Mutations in a nanobody modelled against a Lachnospiraceae PC4 domain protein

A glutamine on a β-strand, ringed by polar nanobody side chains, marked the centre of the site. The target was a Lachnospiraceae protein containing a transcriptional coactivator p15 (PC4) C-terminal domain. All structures and binding effects described here were computed, and none was measured in a laboratory.

Target sequence: MPDLKYNIIQTLAVLPAVGKWHKELNLIEWGDRKAKYDIRGWNKDRSEMTKGITLSKEEMEYLKESIGGIEI

Starting nanobody: QVQLVESGGGLVQAGGSLRLSCTASGYTFSEGSNAWYRQAPGKERELVAAINLYDNTYYADSVKGRFTISRDNTKNTVSLQMDSLKPEDTAVYYCNANYFDEATPELYRFWGQGTQVTVSS

Predicted starting complex, target first:
């Protein structure tokens, strides 16, 4: 993706690394857009990112409630 | 030991203002992101405002235009100016600091004990 600016407002969860990547849940602004929740992989110094998923506040609230009861 | 201590809460009439302040010991706010959360009785804690280490800010829709988060790195404080207060702003307000150690990587989340804000009609 060329030159998309982003600002990580808060990091909310960090998952254990697998190889050079670790996944993060962030509240993030992409360009000038309103901040959304985002799950994706980042390398150690956050200079590279994987493809990921961006969630609205409403989607994140629904996901949070839904995952509280799952068995793993 | 990291400690975050909130101050500035209290009782105020609707339309009034309060300024919350948070001080830290054992942690430097400029090293991570900071936020104010609130929790009304019977509800989950919700994010109100945040500021990252580059001073980029975020506000929940319910407070946008009324609340202002700021950080004073010389005093190691984070503040929330709350204007045009409404009864629905009544909650315990919590100071939060999140520090991400890129080397490990590990996330550390620190919380204050909370300060009560009560807005009467």
């Amino acid at each position: 993706m060329p030159d998309l600016k982003y600002n990580i407002i808060q990091t909310l969860a960090v998952l254990p690394a697998v190889g050079k990547w670790h996944k993060e849940l962030n509240l993030i602004e992409w360009g000038d857009r309103k901040a959304k929740y985002d799950i994706r992989g980042w390398n150690k110094d956050r200079s590279e990112m994987t493809k990921g998923i961006t969630l609205s506040k409403e989607e994140m609230e629904y996901l949070k409630e839904s995952i509280g009861g799952i068995e793993i | 030991q990291v400690q975050l201590v909130e101050s500035g809460g209290g009782l105020v009439q609707a339309g009034g203002s309060l300024r919350l302040s948070c001080t830290a010991s054992g942690y430097t706010f400029s090293e991570g992101s900071n936020a104010w959360y609130r929790q009304a009785p019977g509800k989950e804690r919700e994010l109100v405002a945040a500021i990252n280490l580059y001073d980029n800010t975020y506000y929940a829709d319910s407070v946008k235009g009324r609340f202002t988060i700021s950080r004073d790195n010389t005093k190691n404080t984070v503040s929330l100016q709350m204007d045009s207060l409404k009864p629905e702003d009544t909650a315990v307000y919590y100071c939060n600091a999140n520090y991400f150690d890129e080397a490990t990587p590990e996330l550390y989340r620190f919380w204050g004990q909370g300060t009560q804000v009560t807005v009467s009609s």

Numbering is sequential along each chain, without an antibody scheme. Initially, binder Ser33, Tyr37 and Asn96 hydrogen-bonded to that glutamine, target Gln10. CDR2 lay against target Asn7 to Ile9, and CDR3 covered Thr11 to Val14 and reached His22 and Arg46. Each candidate carried binder mutations made on the template, the best design up to that point, and was compared with it.

E102P, in CDR3, increased predicted affinity and entered the template. Binder Glu102 had packed against target Asp45, whereas proline lay against Arg46, and binder Ala103 gained a backbone hydrogen bond with target Lys44. Removing an acid beside another acid, and stiffening the loop, may both have helped.

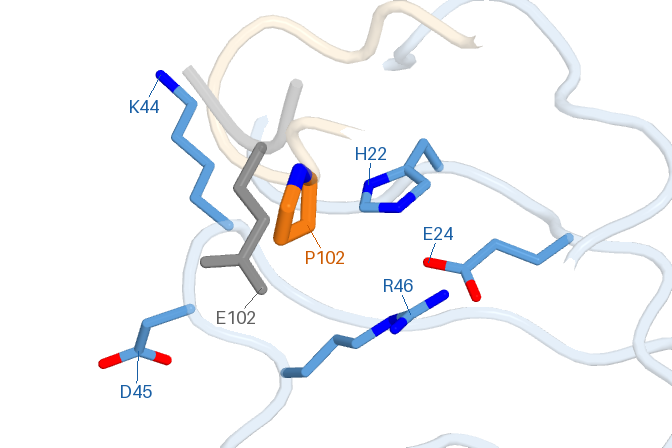
E102P near target Lys44, Asp45 and Arg46, with the old side chain gray, the new one orange and target residues blue. These views use one predicted model apiece and draw its polar contacts as dashes; some don't hold up in repeat predictions, and the text doesn't count them.

F100Q made the candidate much less likely to bind, by the model. The CDR3 phenylalanine had packed against target Thr11, Val14, Glu24 and Arg46. Glutamine offered only a hydrogen bond to Arg46, and the Ala103 backbone bond disappeared, suggesting that this patch needed a broad ring.

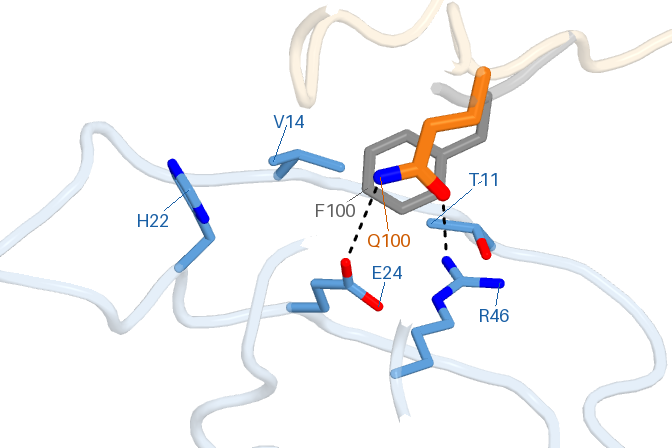
F100Q with target Thr11, Val14, His22, Glu24 and Arg46.

F100Y with P105V was superior by the score, and both were carried forward. Tyrosine kept the ring against target Val14 and Arg46 and added hydrogen bonds to His22 and the Lys44 backbone, though binder Ala103 lost its own bond there. Binder Val105 retained proline's contact with His22 but ceded Val14 to binder Leu107. The hydroxyl was a plausible source of the gain, but neither mutation was tested alone.

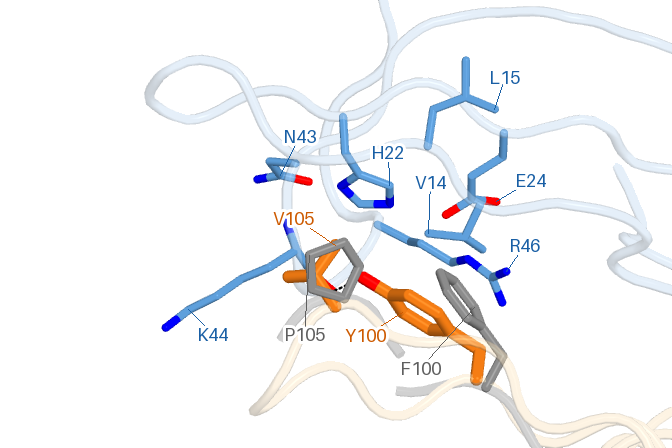
F100Y and P105V with target Val14, His22, Lys44 and Arg46.

R109K left predicted affinity essentially unchanged and was not retained. The CDR3 arginine had only grazed target Leu12. Lysine hydrogen-bonded to that residue's backbone, but binder Ser33 lost its bond to target Gln10, perhaps cancelling the benefit.

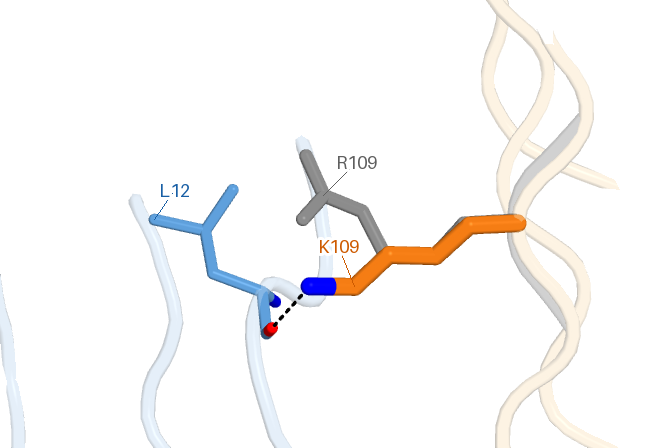
R109K beside target Leu12.

Y58D, Y100M, L107W and R109I together were far inferior by the score, and no reliable pose emerged. Binder Tyr58 had covered target Ile9, Leu27 and Ala35, a nonpolar patch ill suited to aspartate. The Tyr100 ring and the close fit of binder Leu107 along the strand were also altered, so no single cause could be assigned.

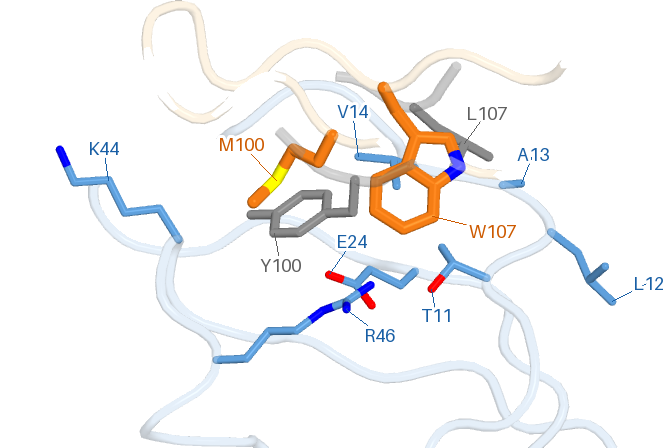
L107W and Y100M, laid onto the earlier pose, with target Thr11 to Val14 and Arg46.

With Y99T and Y108Q, predicted affinity fell sharply. Neither CDR3 position touched the target consistently, before or after. Binder Tyr100, however, shifted toward target Thr11 and Glu24, losing its His22 packing and Lys44 backbone bond. The replaced tyrosines may have braced the loop.

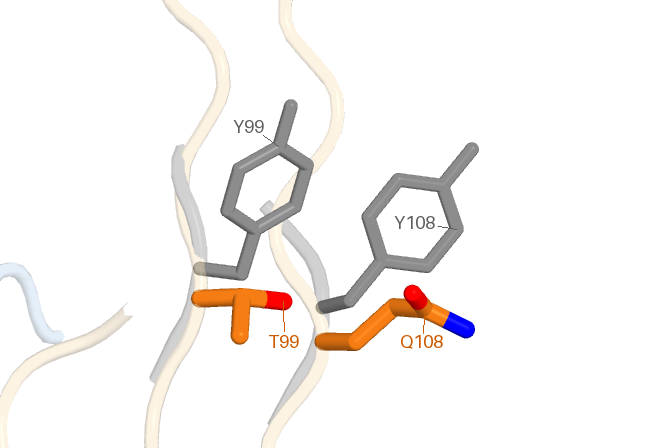
Y99T and Y108Q, with no target residue close enough to draw.

The candidate bearing T57G, N98Q, Y100G and R109Y was much less likely to bind, by the model, and could not be placed with confidence. Binder positions 57 and 109 had been peripheral, but Asn98 had hydrogen-bonded to the target Thr11 backbone, and glycine removed the Tyr100 side chain entirely. Either central change could have been costly.

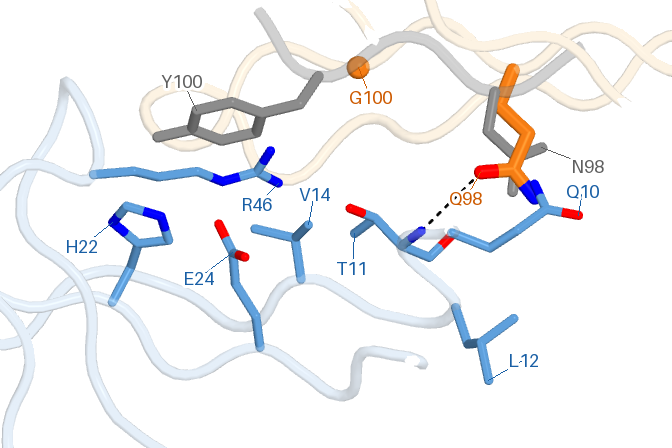
Y100G and N98Q with target Gln10, Thr11, Val14, His22 and Arg46.

S33L with N56T decreased predicted affinity. In CDR1, leucine packed against target Ile8 and Gln10 but could not reproduce serine's hydrogen bond to Gln10. In CDR2, threonine touched target Asn7 without asparagine's bond. Binder Asn52 also switched from the target Ile8 backbone to Asn7. Added packing apparently did not compensate for the disturbed polar contacts.

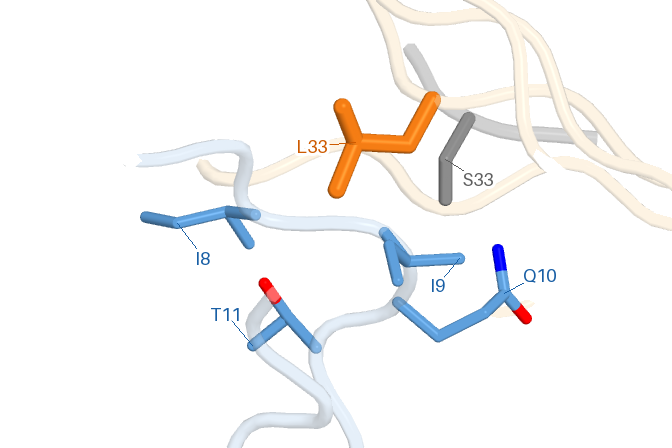
S33L with target Ile8, Ile9, Gln10 and Thr11.

D55G was level with the template by the score and was set aside. Neither residue at this CDR2 position made lasting target contact. Neighbouring Asn56 lost its hydrogen bond to target Asn7, which suggested that this bond mattered little.

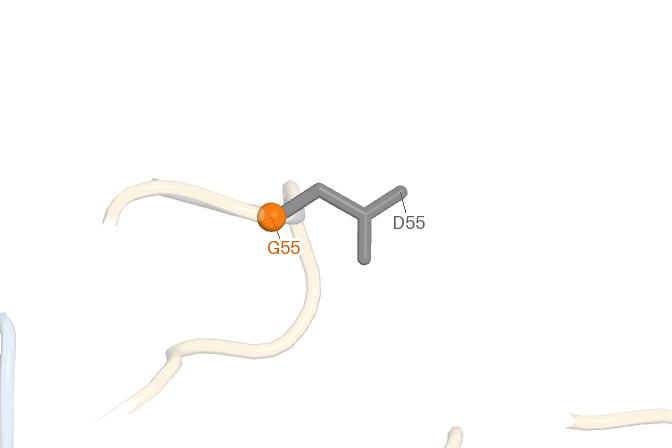
D55G, with no target residue near enough to show.

Predicted affinity decreased steeply with T57N and P102V. Before and after, binder position 57 only brushed target Glu29, and position 102 only brushed Lys44. Binder Tyr100 lost its bond to the Lys44 backbone, possibly because proline had held the loop in shape, but the contacts did not fully explain so large a drop.

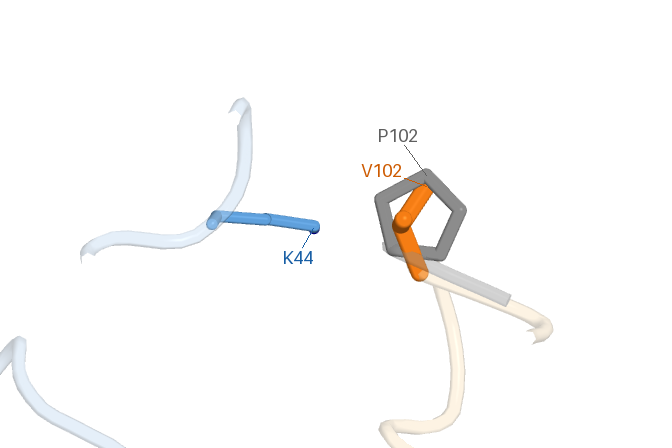
P102V beside target Lys44.

N52D with Y100F proved far inferior by the score. Binder Asn52 had hydrogen-bonded to the target Ile8 backbone and packed on Ile9; aspartate, lacking the amide donor, made only marginal contact. Phenylalanine stayed against target Val14 and Arg46 but lost the bonds to His22 and Lys44. Both ends of the interface thus lost polar contacts.

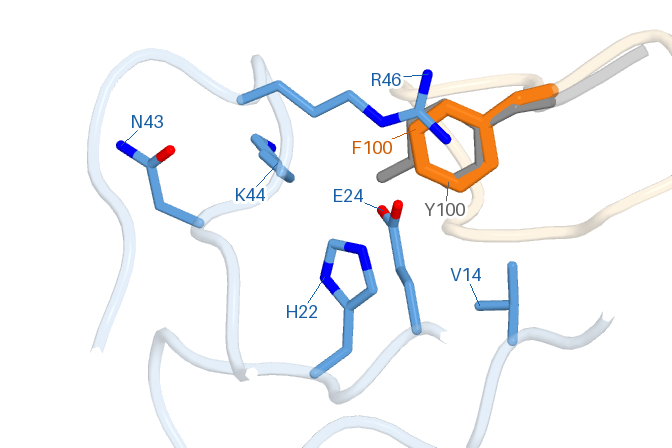
Y100F with target Val14, His22, Lys44 and Arg46.

A35S, N52I, N98Y and Y100W made binding much less likely, by the model. Binder Ser35 gained a hydrogen bond to target Gln10 while Ser33 lost contact with it, and binder Tyr98 kept the bond to the target Thr11 backbone. Binder Ile52 and Trp100 still packed but lacked their predecessors' hydrogen bonds. Bulk seemed a poor substitute for those bonds.

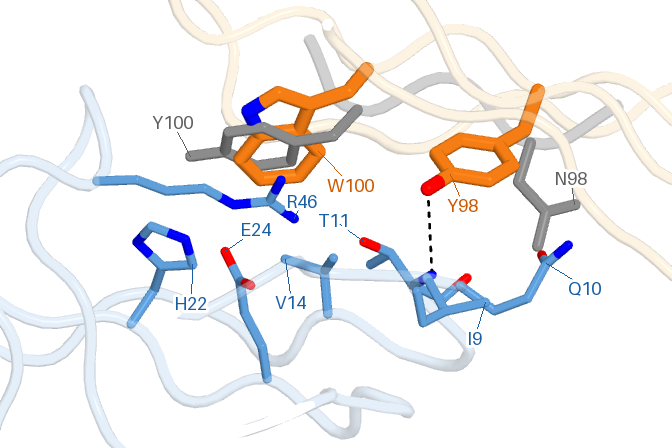
Y100W and N98Y with target Gln10, Thr11, Val14, His22 and Arg46.

For A50R, Y58T, Y100K and L107S, predicted affinity decreased greatly, and the pose was uncertain. A long arginine replaced an alanine at the edge of target Ile9 and Gln10, and lysine brought positive charge near target Arg46. Threonine and serine offered less nonpolar surface than binder Tyr58 and Leu107. Any of these could have contributed.

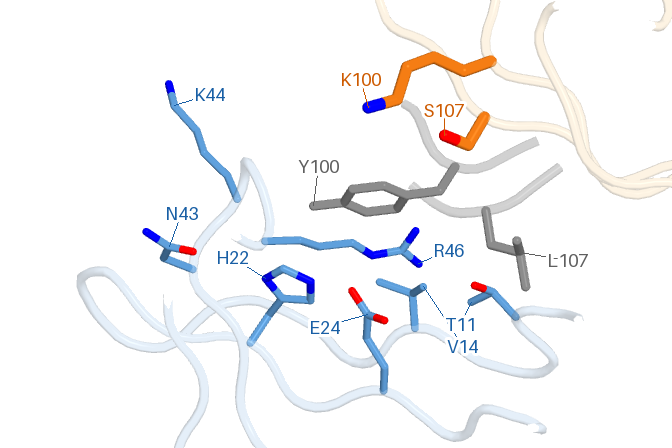
Y100K and L107S, laid onto the earlier pose, with target Thr11, Val14, His22 and Arg46.

F29L, L53K, E106K and R109K gave a candidate superior by the score, which became the template. Binder positions 29, 53 and 106 had no persistent target contact in either form. Binder Lys109 again bonded to the target Leu12 backbone, now with the Ser33 bond intact, while Asn56 lost its bond to target Asn7. Since R109K alone had been neutral, the contacts did not explain the gain; loop shape or added positive charge may have played a part.

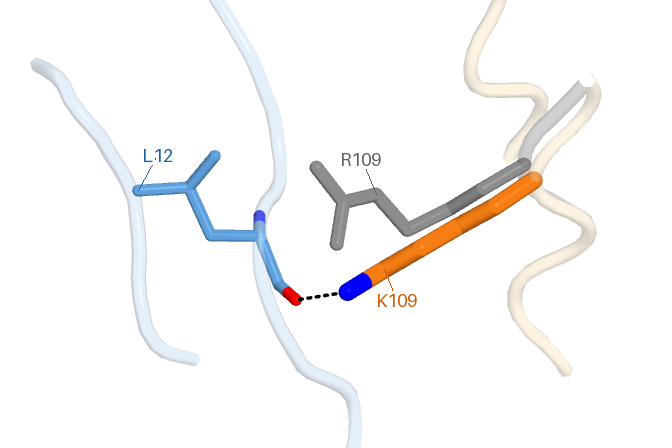
R109K next to target Leu12.

N52K, N96S, Y100M and L107I were together far inferior by the score and yielded no dependable pose. They replaced the binder's hydrogen-bonding partners for target Ile8, Gln10, His22 and Lys44, and changed the branching of the leucine lying along the strand. Their separate effects were unresolved.

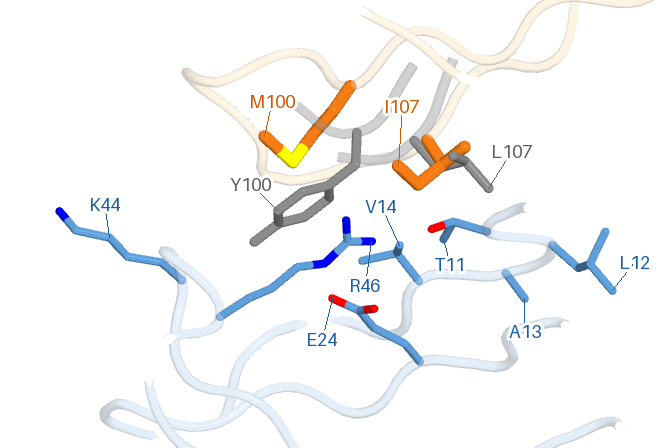
L107I and Y100M, laid onto the earlier pose, with target Thr11 to Val14 and Arg46.

N56H, Y58K, L107F and K109F greatly decreased predicted affinity, leaving the binding mode unclear. Although binder Tyr100 remained, lysine put a charge where Tyr58 had covered target Ile9 and Leu27. Phenylalanine may have been too bulky at binder position 107, and at 109 it could not donate lysine's hydrogen bond.

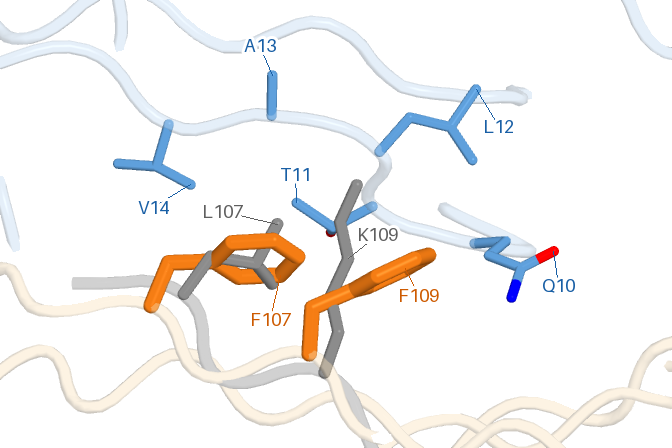
L107F and K109F with target Gln10 to Val14.

The best design combined E102P, F100Y, P105V, F29L, L53K, E106K and R109K. It was far superior to the starting nanobody by the score, and its interface was predicted with confidence.

Final nanobody: QVQLVESGGGLVQAGGSLRLSCTASGYTLSEGSNAWYRQAPGKERELVAAINKYDNTYYADSVKGRFTISRDNTKNTVSLQMDSLKPEDTAVYYCNANYYDPATVKLYKFWGQGTQVTVSS

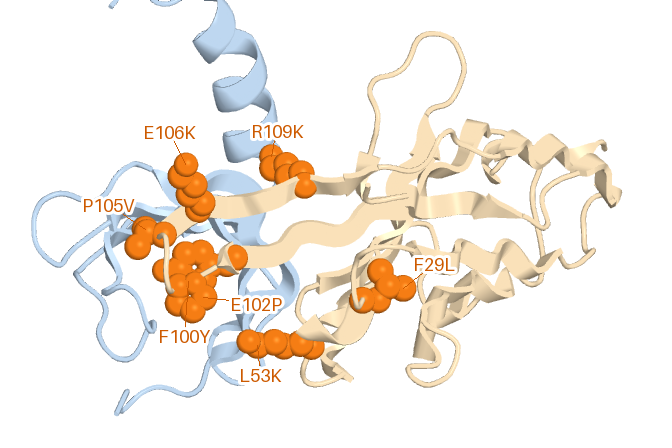
The final complex, with the target pale blue, the binder pale orange and side chains differing from the start as orange spheres.

Overall, the predictions favored polar partners for the target strand: binder Ser33, Tyr37 and Asn96 at Gln10, and Asn52, Asn98 and Lys109 at the backbones of Ile8, Thr11 and Leu12. They favored nonpolar cover from binder Tyr58 over target Ile9, Leu27 and Ala35, and from binder Leu107 along target Thr11 to Val14. Binder position 100 called for a ring against target Val14 and Arg46, preferably tyrosine bonding to His22 and Lys44, with proline nearby at 102. Framework Glu44 and Asp61 formed salt bridges to target Lys64 and Lys34, respectively, but were never varied. Although most evidence came from combined mutations, the predictions argued against removing the ring at 100, trading hydrogen bonds for bulk, placing charge on the nonpolar patch, or replacing binder Tyr99 and Tyr108 merely because they lay off the interface.